User: The target is the core-binding (CB) domain-containing protein from Bacillales.

Target sequence: MKQKEEFISWLNNHTKLSPSTSEKYAGAINTISKELKSYNLIDSSLYYFEDPVIIETYKLKYLSIEEFKVKDSRGNRMYSNALKRYKEYLESK

Starting binder: SDLEPFLEFSKDFAEEPSAEFDEKNGIFRLRLKVKGKWYAFEFSYKERLLSARDIDGKEIKEIVVPSENLVSIAITAYAVAERLRKQ

This is the structural model for those sequences.
């Protein structure tokens, strides 16, 4: 089962985000997972966690790292917003 | 082993974290103080199972953790502590 595809579907059905933005948010979760993995903070993908508290905790950790805080700001908060939406998706299940 | 970086990370979300490896039993033990309450955790590497107790309560939570990464285990433990605290 692909949690990413379910998340995209949820975004398209429960938000006013364009399909292009929804795909970017879903892709951002994988980007964040790879970045956290390079910091030895996770072994694989955030998509394997289904607890919204875990996602919120990883979001706070990600944004505590200056490199990623700056990247998020330069990206119009795409990364923090993607994590926020993924948490909301998990809360809806 | 070198738990100091792990304990320093755990202070981002908990007070007075402490941890030890029980190598004989293959168990990682973790204690966290979250908003004034103590929680004790055991992670079994063989079963990949985290179990938790509220020191003042009798509740037991068991969660399969998808990773043996200590940070993932700590974040999972914190999530369990938050749920127990809010009950």
């Amino acid at each position: 089962m692909k949690q990413k595809e379910e998340f995209i579907s949820w975004l398209n059905n429960h938000t006013k985000l364009s399909p292009s933005t929804s795909e970017k948010y879903a892709g951002a979760i994988n980007t964040i997972s790879k970045e956290l993995k390079s910091y030895n903070l996770i072994d694989s993908s955030l998509y394997y966690f289904e607890d919204p508290v875990i996602i919120e905790t990883y979001k706070l950790k990600y944004l505590s790292i200056e490199e990623f805080k700056v990247k998020d700001s330069r990206g119009n908060r795409m990364y923090s917003n993607a994590l926020k939406r993924y948490k909301e998706y998990l809360e809806s299940k | 082993s070198d738990l100091e970086p792990f304990l320093e990370f755990s202070k981002d979300f908990a007070e007075e974290p402490s941890a030890e490896f029980d190598e004989k039993n293959g168990i990682f033990r973790l204690r966290l103080k979250v908003k004034g309450k103590w929680y004790a955790f055991e992670f079994s590497y063989k079963e990949r199972l985290l179990s938790a107790r509220d020191i003042d309560g009798k509740e037991i939570k068991e969660i399969v953790v998808p990773s043996e990464n200590l940070v993932s285990i700590a974040i999972t433990a914190y999530a369990v502590a938050e749920r127990l605290r809010k009950q």

All structures and outcomes here are model predictions, so experiments might show different effects on binding.

Round one swaps Phe9→Arg in the binder's first helix, where Phe9 rests against target Lys61. What happens?

Expert: The swap is predicted to weaken binding, and the model cannot place the binder reliably. A positive charge beside Lys61 is probably unwelcome. The starting design remains the current lead.

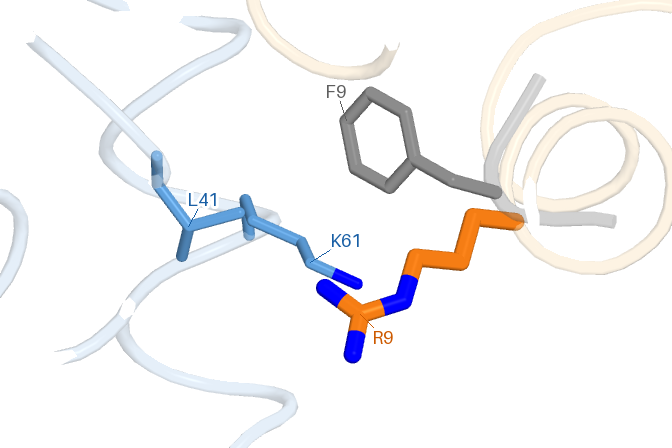
Phe9→Arg near Leu41 and Lys61, with the old side chain gray, the new one orange and target residues blue. The close-ups each come from a single predicted structure, whose polar contacts are dashed; only those that persist from model to model count as bonds in the text.

User: What about Ser72→Val in the second helix? Ser72 hydrogen-bonds to target Tyr58.

Expert: This is predicted to strengthen binding greatly and becomes the current lead. Val72 gives up that bond and packs against target Phe49, suggesting that this spot suits a compact nonpolar group. Binder Phe13 also gains contact with target Thr57.

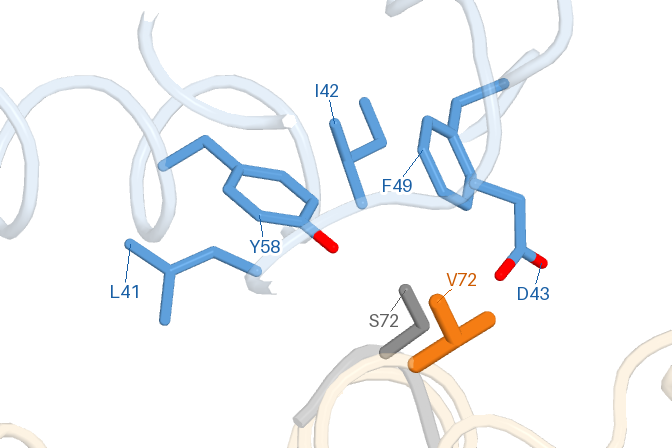
Ser72→Val with target Leu41, Ile42, Asp43, Phe49 and Tyr58.

User: Next come Phe9→Met, Val71→Tyr and Thr76→His. Phe9 now touches target Leu41 and Lys61, Val71 touches Leu41, and Thr76 grazes Ile54.

Expert: Together they are predicted to strengthen binding, and all are kept. Met9 retains Leu41, Tyr71 spans Leu41, Tyr58 and Lys61, and His76 lies against target Phe49 and Ile54. The new rings plausibly cover more nonpolar surface, though no swap can be credited alone.

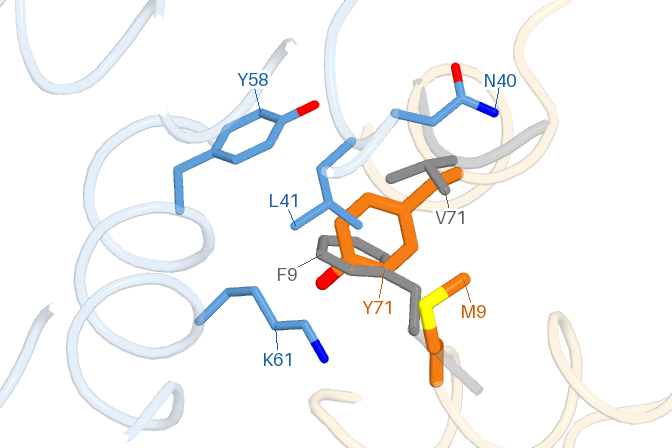
Val71→Tyr and Phe9→Met beside target Asn40, Leu41, Tyr58 and Lys61.

User: And Glu82→Asp with Arg83→Tyr, late in the second helix? Glu82 leans on target Val53, and Arg83 forms a salt bridge with target Asp51.

Expert: The pair is predicted to strengthen binding and joins the current lead. Asp82 stays on Val53, while Tyr83 has no lasting target contact. The salt bridge appears dispensable, but the contacts don't explain the gain.

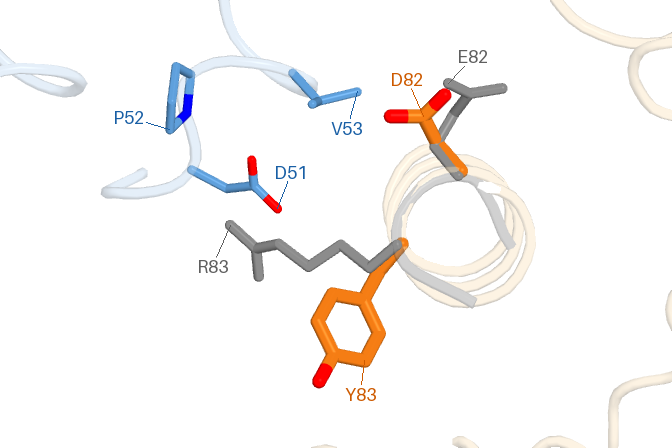
Glu82→Asp and Arg83→Tyr near target Asp51, Pro52 and Val53.

User: How do Phe13→Tyr and Lys86→Arg fare? Phe13, in a loop, sits on target Thr57, and Lys86 has no steady partner on the target.

Expert: They are predicted to weaken binding sharply, so the current lead stands. Tyr13 touches Thr57 and Lys61, Arg86 stays unengaged, and binder Tyr78 loses target Val53. That loss may matter, but neither swap is isolated.

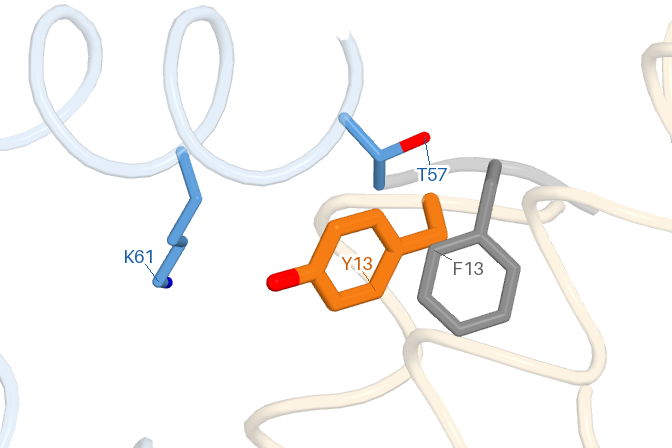
Phe13→Tyr beside target Thr57 and Lys61.

User: Suppose Lys86→Arg comes with Ile75→Ala instead. Ile75 packs against target Ile54, Thr57 and Tyr58.

Expert: That combination is predicted to weaken binding greatly and is dropped. Ala75 reaches only Tyr58, and Arg86 again finds no partner. The lost packing may be costly in this particular design.

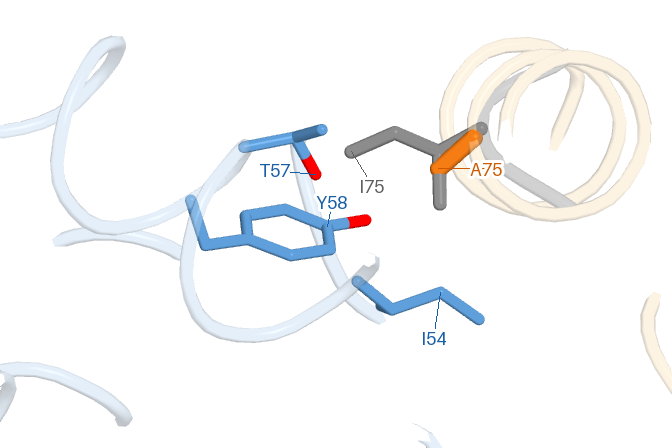
Ile75→Ala against target Ile54, Thr57 and Tyr58.

User: Now take Asp12→His, Ser67→Arg, Tyr71→Leu and Val72→Phe. On the target, Asp12 pairs with Lys61, Ser67 hydrogen-bonds to Asp43, Tyr71 covers Leu41, Tyr58 and Lys61, and Val72 currently touches Ile42.

Expert: The set is predicted to weaken binding severely and is discarded. No trustworthy pose emerges. Removing the acid near Lys61 or crowding positions 67 and 72 could be responsible.

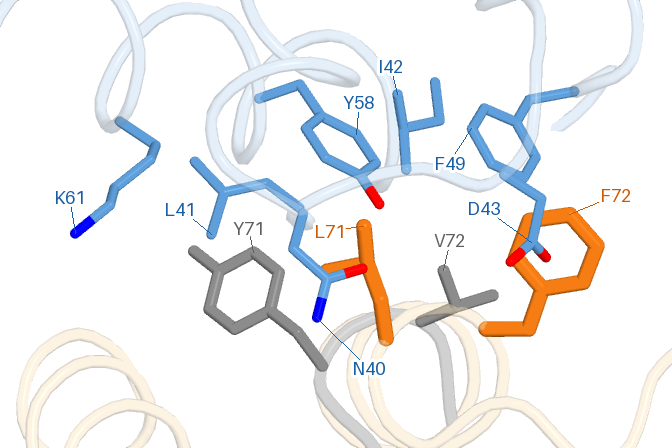
Val72→Phe and Tyr71→Leu, overlaid on the earlier pose near target Leu41, Ile42, Phe49 and Tyr58.

User: What of Asp12→Glu, Phe13→Tyr, Arg48→Gly and Ile75→Ala? Asp12 bridges to target Lys61, Phe13 touches Thr57, and Ile75 meets Ile54, Thr57 and Tyr58. Arg48, on a binder strand, has no stable target contact.

Expert: These are predicted to strengthen binding, giving a new current lead. Glu12 packs against target Lys61 and Ser64 and hydrogen-bonds to Ser64. Binder Glu8 takes over the Lys61 salt bridge, and Met9 gains Thr57 and Tyr58. Tyr13 keeps Thr57, Ala75 keeps only Tyr58, and Gly48 stays uninvolved.

Closer engagement of the first helix may offset the smaller residue at 75. Tyr13 and Ala75 each appeared in a losing pair, so their effects seem to depend on the accompanying swaps.

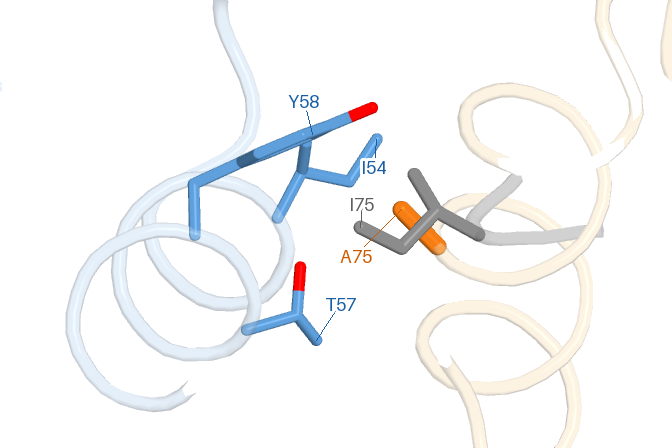
Ile75→Ala with target Ile54, Thr57 and Tyr58.

User: Then Glu12→Gln and Ala79→Leu? Glu12 holds target Lys61 and Ser64, while Ala79 sits against Val53 and Ile54.

Expert: Both are set aside, as the pair is predicted to weaken binding substantially. Gln12 shifts to target Leu60, Leu79 trades Ile54 for Asp51, and binder Glu8 loses its salt bridge. Lost charge at 12 or added bulk at 79 may displace the binder.

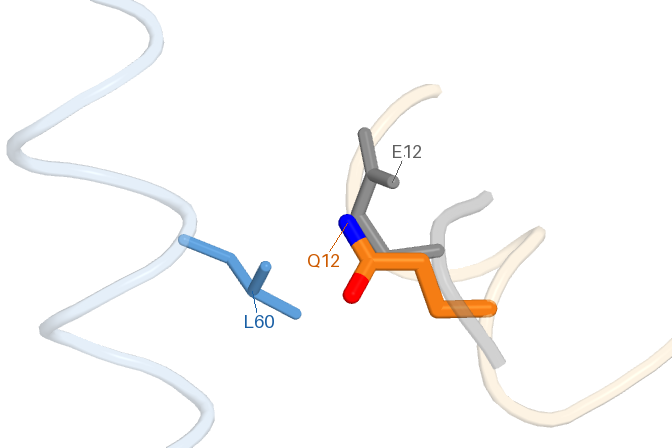
Glu12→Gln near target Leu60, with the old binder superimposed on the new pose.

User: Consider Glu8→Val, Ser67→Arg, His76→Ile and Asp82→Ile. Their present target partners are Lys61 for Glu8, Asp43 for Ser67, Phe49 and Ile54 for His76, and Val53 for Asp82.

Expert: The current lead stays, because this is predicted to weaken binding drastically, leaving the pose uncertain. Valine cannot form Glu8's salt bridge, and arginine may be too long for Ser67's site, but the causes can't be separated.

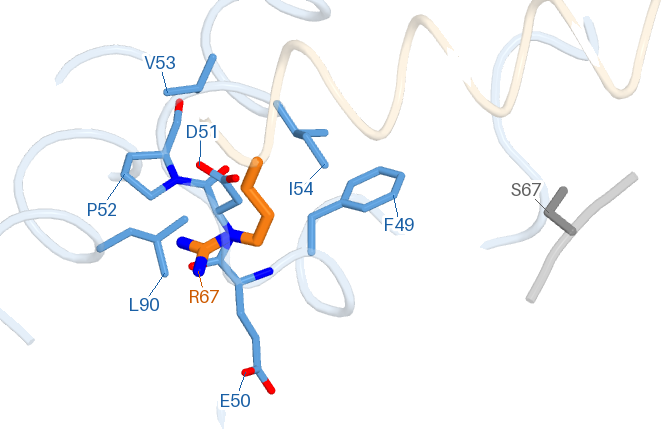
Ser67→Arg, overlaid on the earlier pose, with target residues including Phe49, Asp51, Val53 and Ile54.

User: What does Pro66→Leu do alone? This loop proline now makes no sustained target contact.

Expert: It is predicted to weaken binding markedly and isn't kept. Leu66 doesn't engage the target either, yet binder Glu12 loses its Lys61 contact and Ser64 hydrogen bond, and Tyr71 leaves target Asn40. Proline's rigidity may hold the loop in a shape that seats the binder.

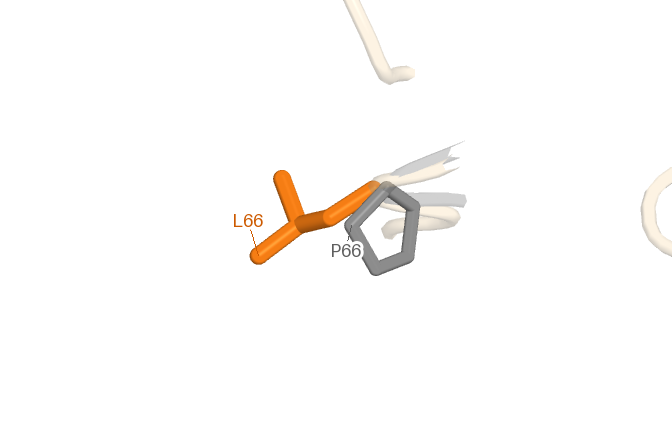
Pro66→Leu, with no target residue near enough to draw.

User: And Pro5→Phe, in the first helix? Pro5 also lacks a steady target contact.

Expert: This swap is predicted to weaken binding considerably, leaving the current lead unchanged. Phe5 lands on target Lys61, while binder Glu8 loses its salt bridge and Met9 loses Tyr58 and Lys61. The ring seems to displace more useful interactions.

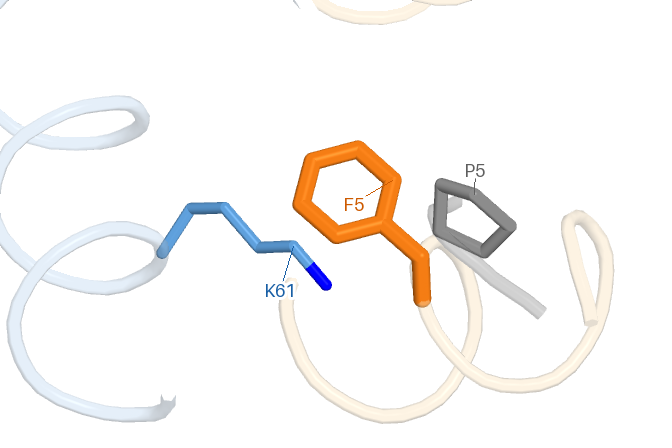
Pro5→Phe beside target Lys61, with the old binder superimposed on the new pose.

User: How about Lys86→Arg by itself? Lys86 still has no regular target partner.

Expert: It is predicted to leave binding essentially unchanged and isn't adopted. Arg86 keeps the charge and likewise stays unengaged. This hints that its companions drove the earlier losses, although those arose in a different lead.

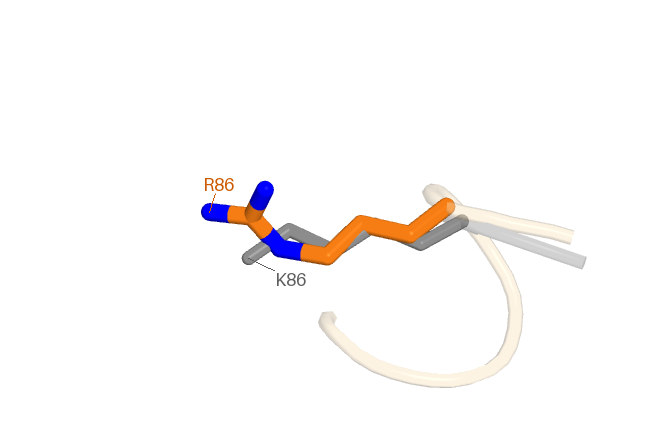
Lys86→Arg, with no target residue within drawing range.

User: Next are Met9→Phe, Tyr13→Leu, Tyr71→Val and His76→Thr. On the target, Met9 touches Thr57, Tyr58 and Lys61, Tyr13 touches Thr57, Tyr71 covers Asn40 and Leu41, and His76 covers Phe49 and Ile54.

Expert: Collectively they are predicted to weaken binding greatly, so none is retained. Phe9 exchanges Tyr58 for Leu41, Val71 keeps only Leu41, and Leu13 and Thr76 merely brush Thr57 and Ile54, respectively. The Lys61 salt bridge passes from binder Glu8 to Glu12. Replacing rings with smaller groups probably thins the packing.

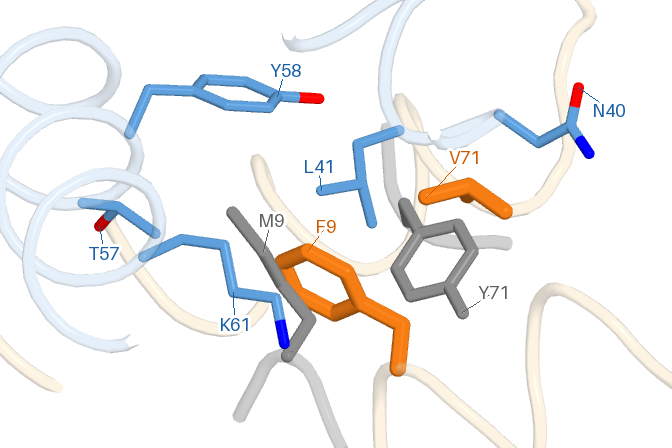
Met9→Phe and Tyr71→Val near target Asn40, Leu41, Thr57, Tyr58 and Lys61.

User: What happens with Glu12→Phe and Val72→Thr? Glu12 engages target Lys61 and Ser64, and Val72 rests on Phe49.

Expert: The two are predicted to weaken binding sharply, and the current lead holds. Phe12 moves to target Leu60. Thr72 keeps Phe49 and hydrogen-bonds to target Tyr58, but binder Asn69 loses its bond to target Asp43. The new bonding apparently can't repay these losses, though either swap could be at fault.

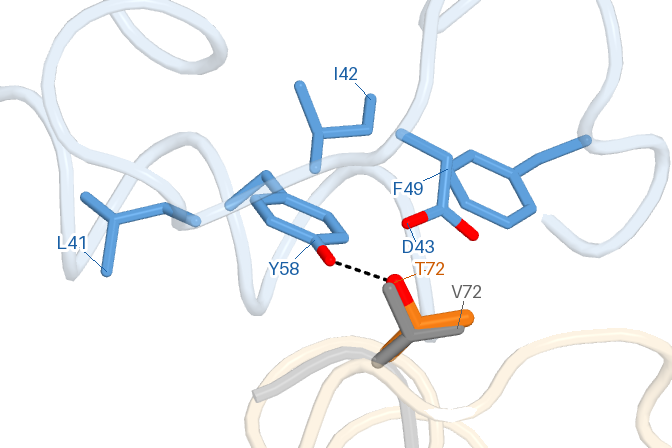
Val72→Thr among target Leu41, Ile42, Asp43, Phe49 and Tyr58.

User: And Glu12→Gln, Ser67→Leu and Tyr78→His? Glu12 bonds to target Ser64 beside Lys61, Ser67 bonds to Asp43, and Tyr78 lies across Val53 and Thr57.

Expert: This trio is predicted to weaken binding severely and is not carried forward. The model finds no convincing placement. Leucine can't replace serine's side-chain hydrogen bond and glutamine removes a charge, either of which might contribute.

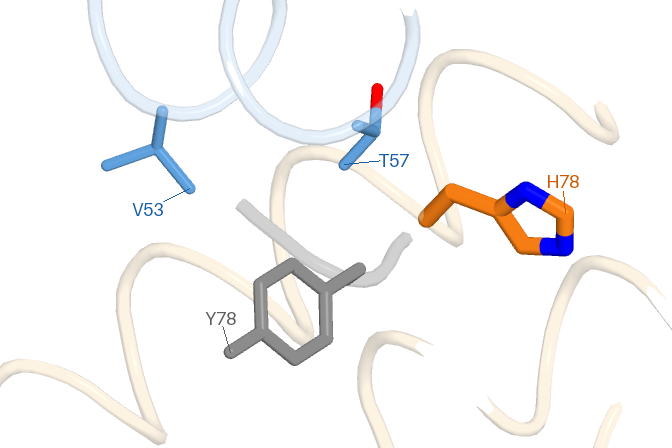
Tyr78→His, overlaid on the earlier pose beside target Val53 and Thr57.

User: What about Met9→Gln, Glu12→Met, Tyr13→Leu and Ala79→Glu? Met9 contacts target Thr57, Tyr58 and Lys61, Glu12 contacts Lys61 and Ser64, Tyr13 contacts Thr57, and Ala79 contacts Val53 and Ile54.

Expert: They are predicted to weaken binding greatly, with no dependable pose, so the current lead stays. Polar groups at 9 and 79 may suit their packing sites poorly, and the acid at 12 is gone too.

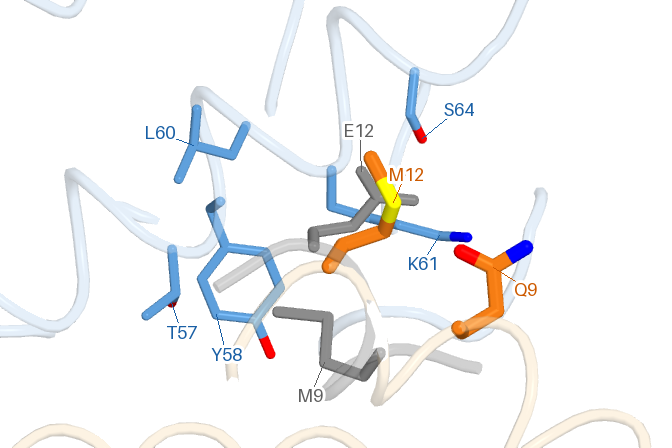
Met9→Gln and Glu12→Met, overlaid on the earlier pose near target Thr57, Tyr58, Leu60, Lys61 and Ser64.

User: Which design is best overall?

Expert: The lead from round eight, which is predicted to bind far more strongly than the start, with a confidently modelled interface. It carries Phe9→Met, Asp12→Glu, Phe13→Tyr, Arg48→Gly, Val71→Tyr, Ser72→Val, Ile75→Ala, Thr76→His, Glu82→Asp and Arg83→Tyr.

Its sequence is: SDLEPFLEMSKEYAEEPSAEFDEKNGIFRLRLKVKGKWYAFEFSYKEGLLSARDIDGKEIKEIVVPSENLYVIAAHAYAVADYLRKQ

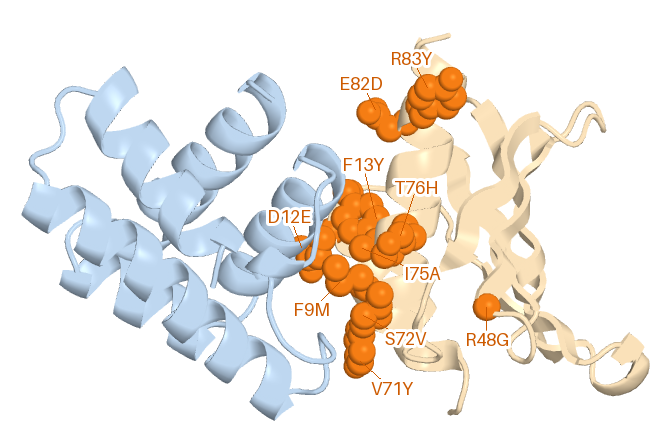
The whole final complex, with the target pale blue, the binder pale orange and changed side chains as orange spheres.

User: So what does this target want from a binder?

Expert: The predictions favor acids at binder positions 8 and 12, facing target Lys61 and Ser64, with nonpolar Met9 against Thr57 and Tyr58. In the second helix, they favor compact Val72 on target Phe49, the clearest single gain. Around it, rings provide cover: Tyr71 on target Asn40 and Leu41, His76 on Phe49 and Ile54, and Tyr78 on Val53 and Thr57. Small Ala79 fits against Val53 and Ile54, while polar Ser67 and Asn69 hydrogen-bond to target Asp43. Most of these preferences are inferred from contacts and grouped swaps.

Single swaps argue against arginine at binder position 9, phenylalanine at 5 and leucine in place of Pro66. With less certainty, the predictions also disfavor losing the acid at 12 or enlarging Ser67 or Ala79.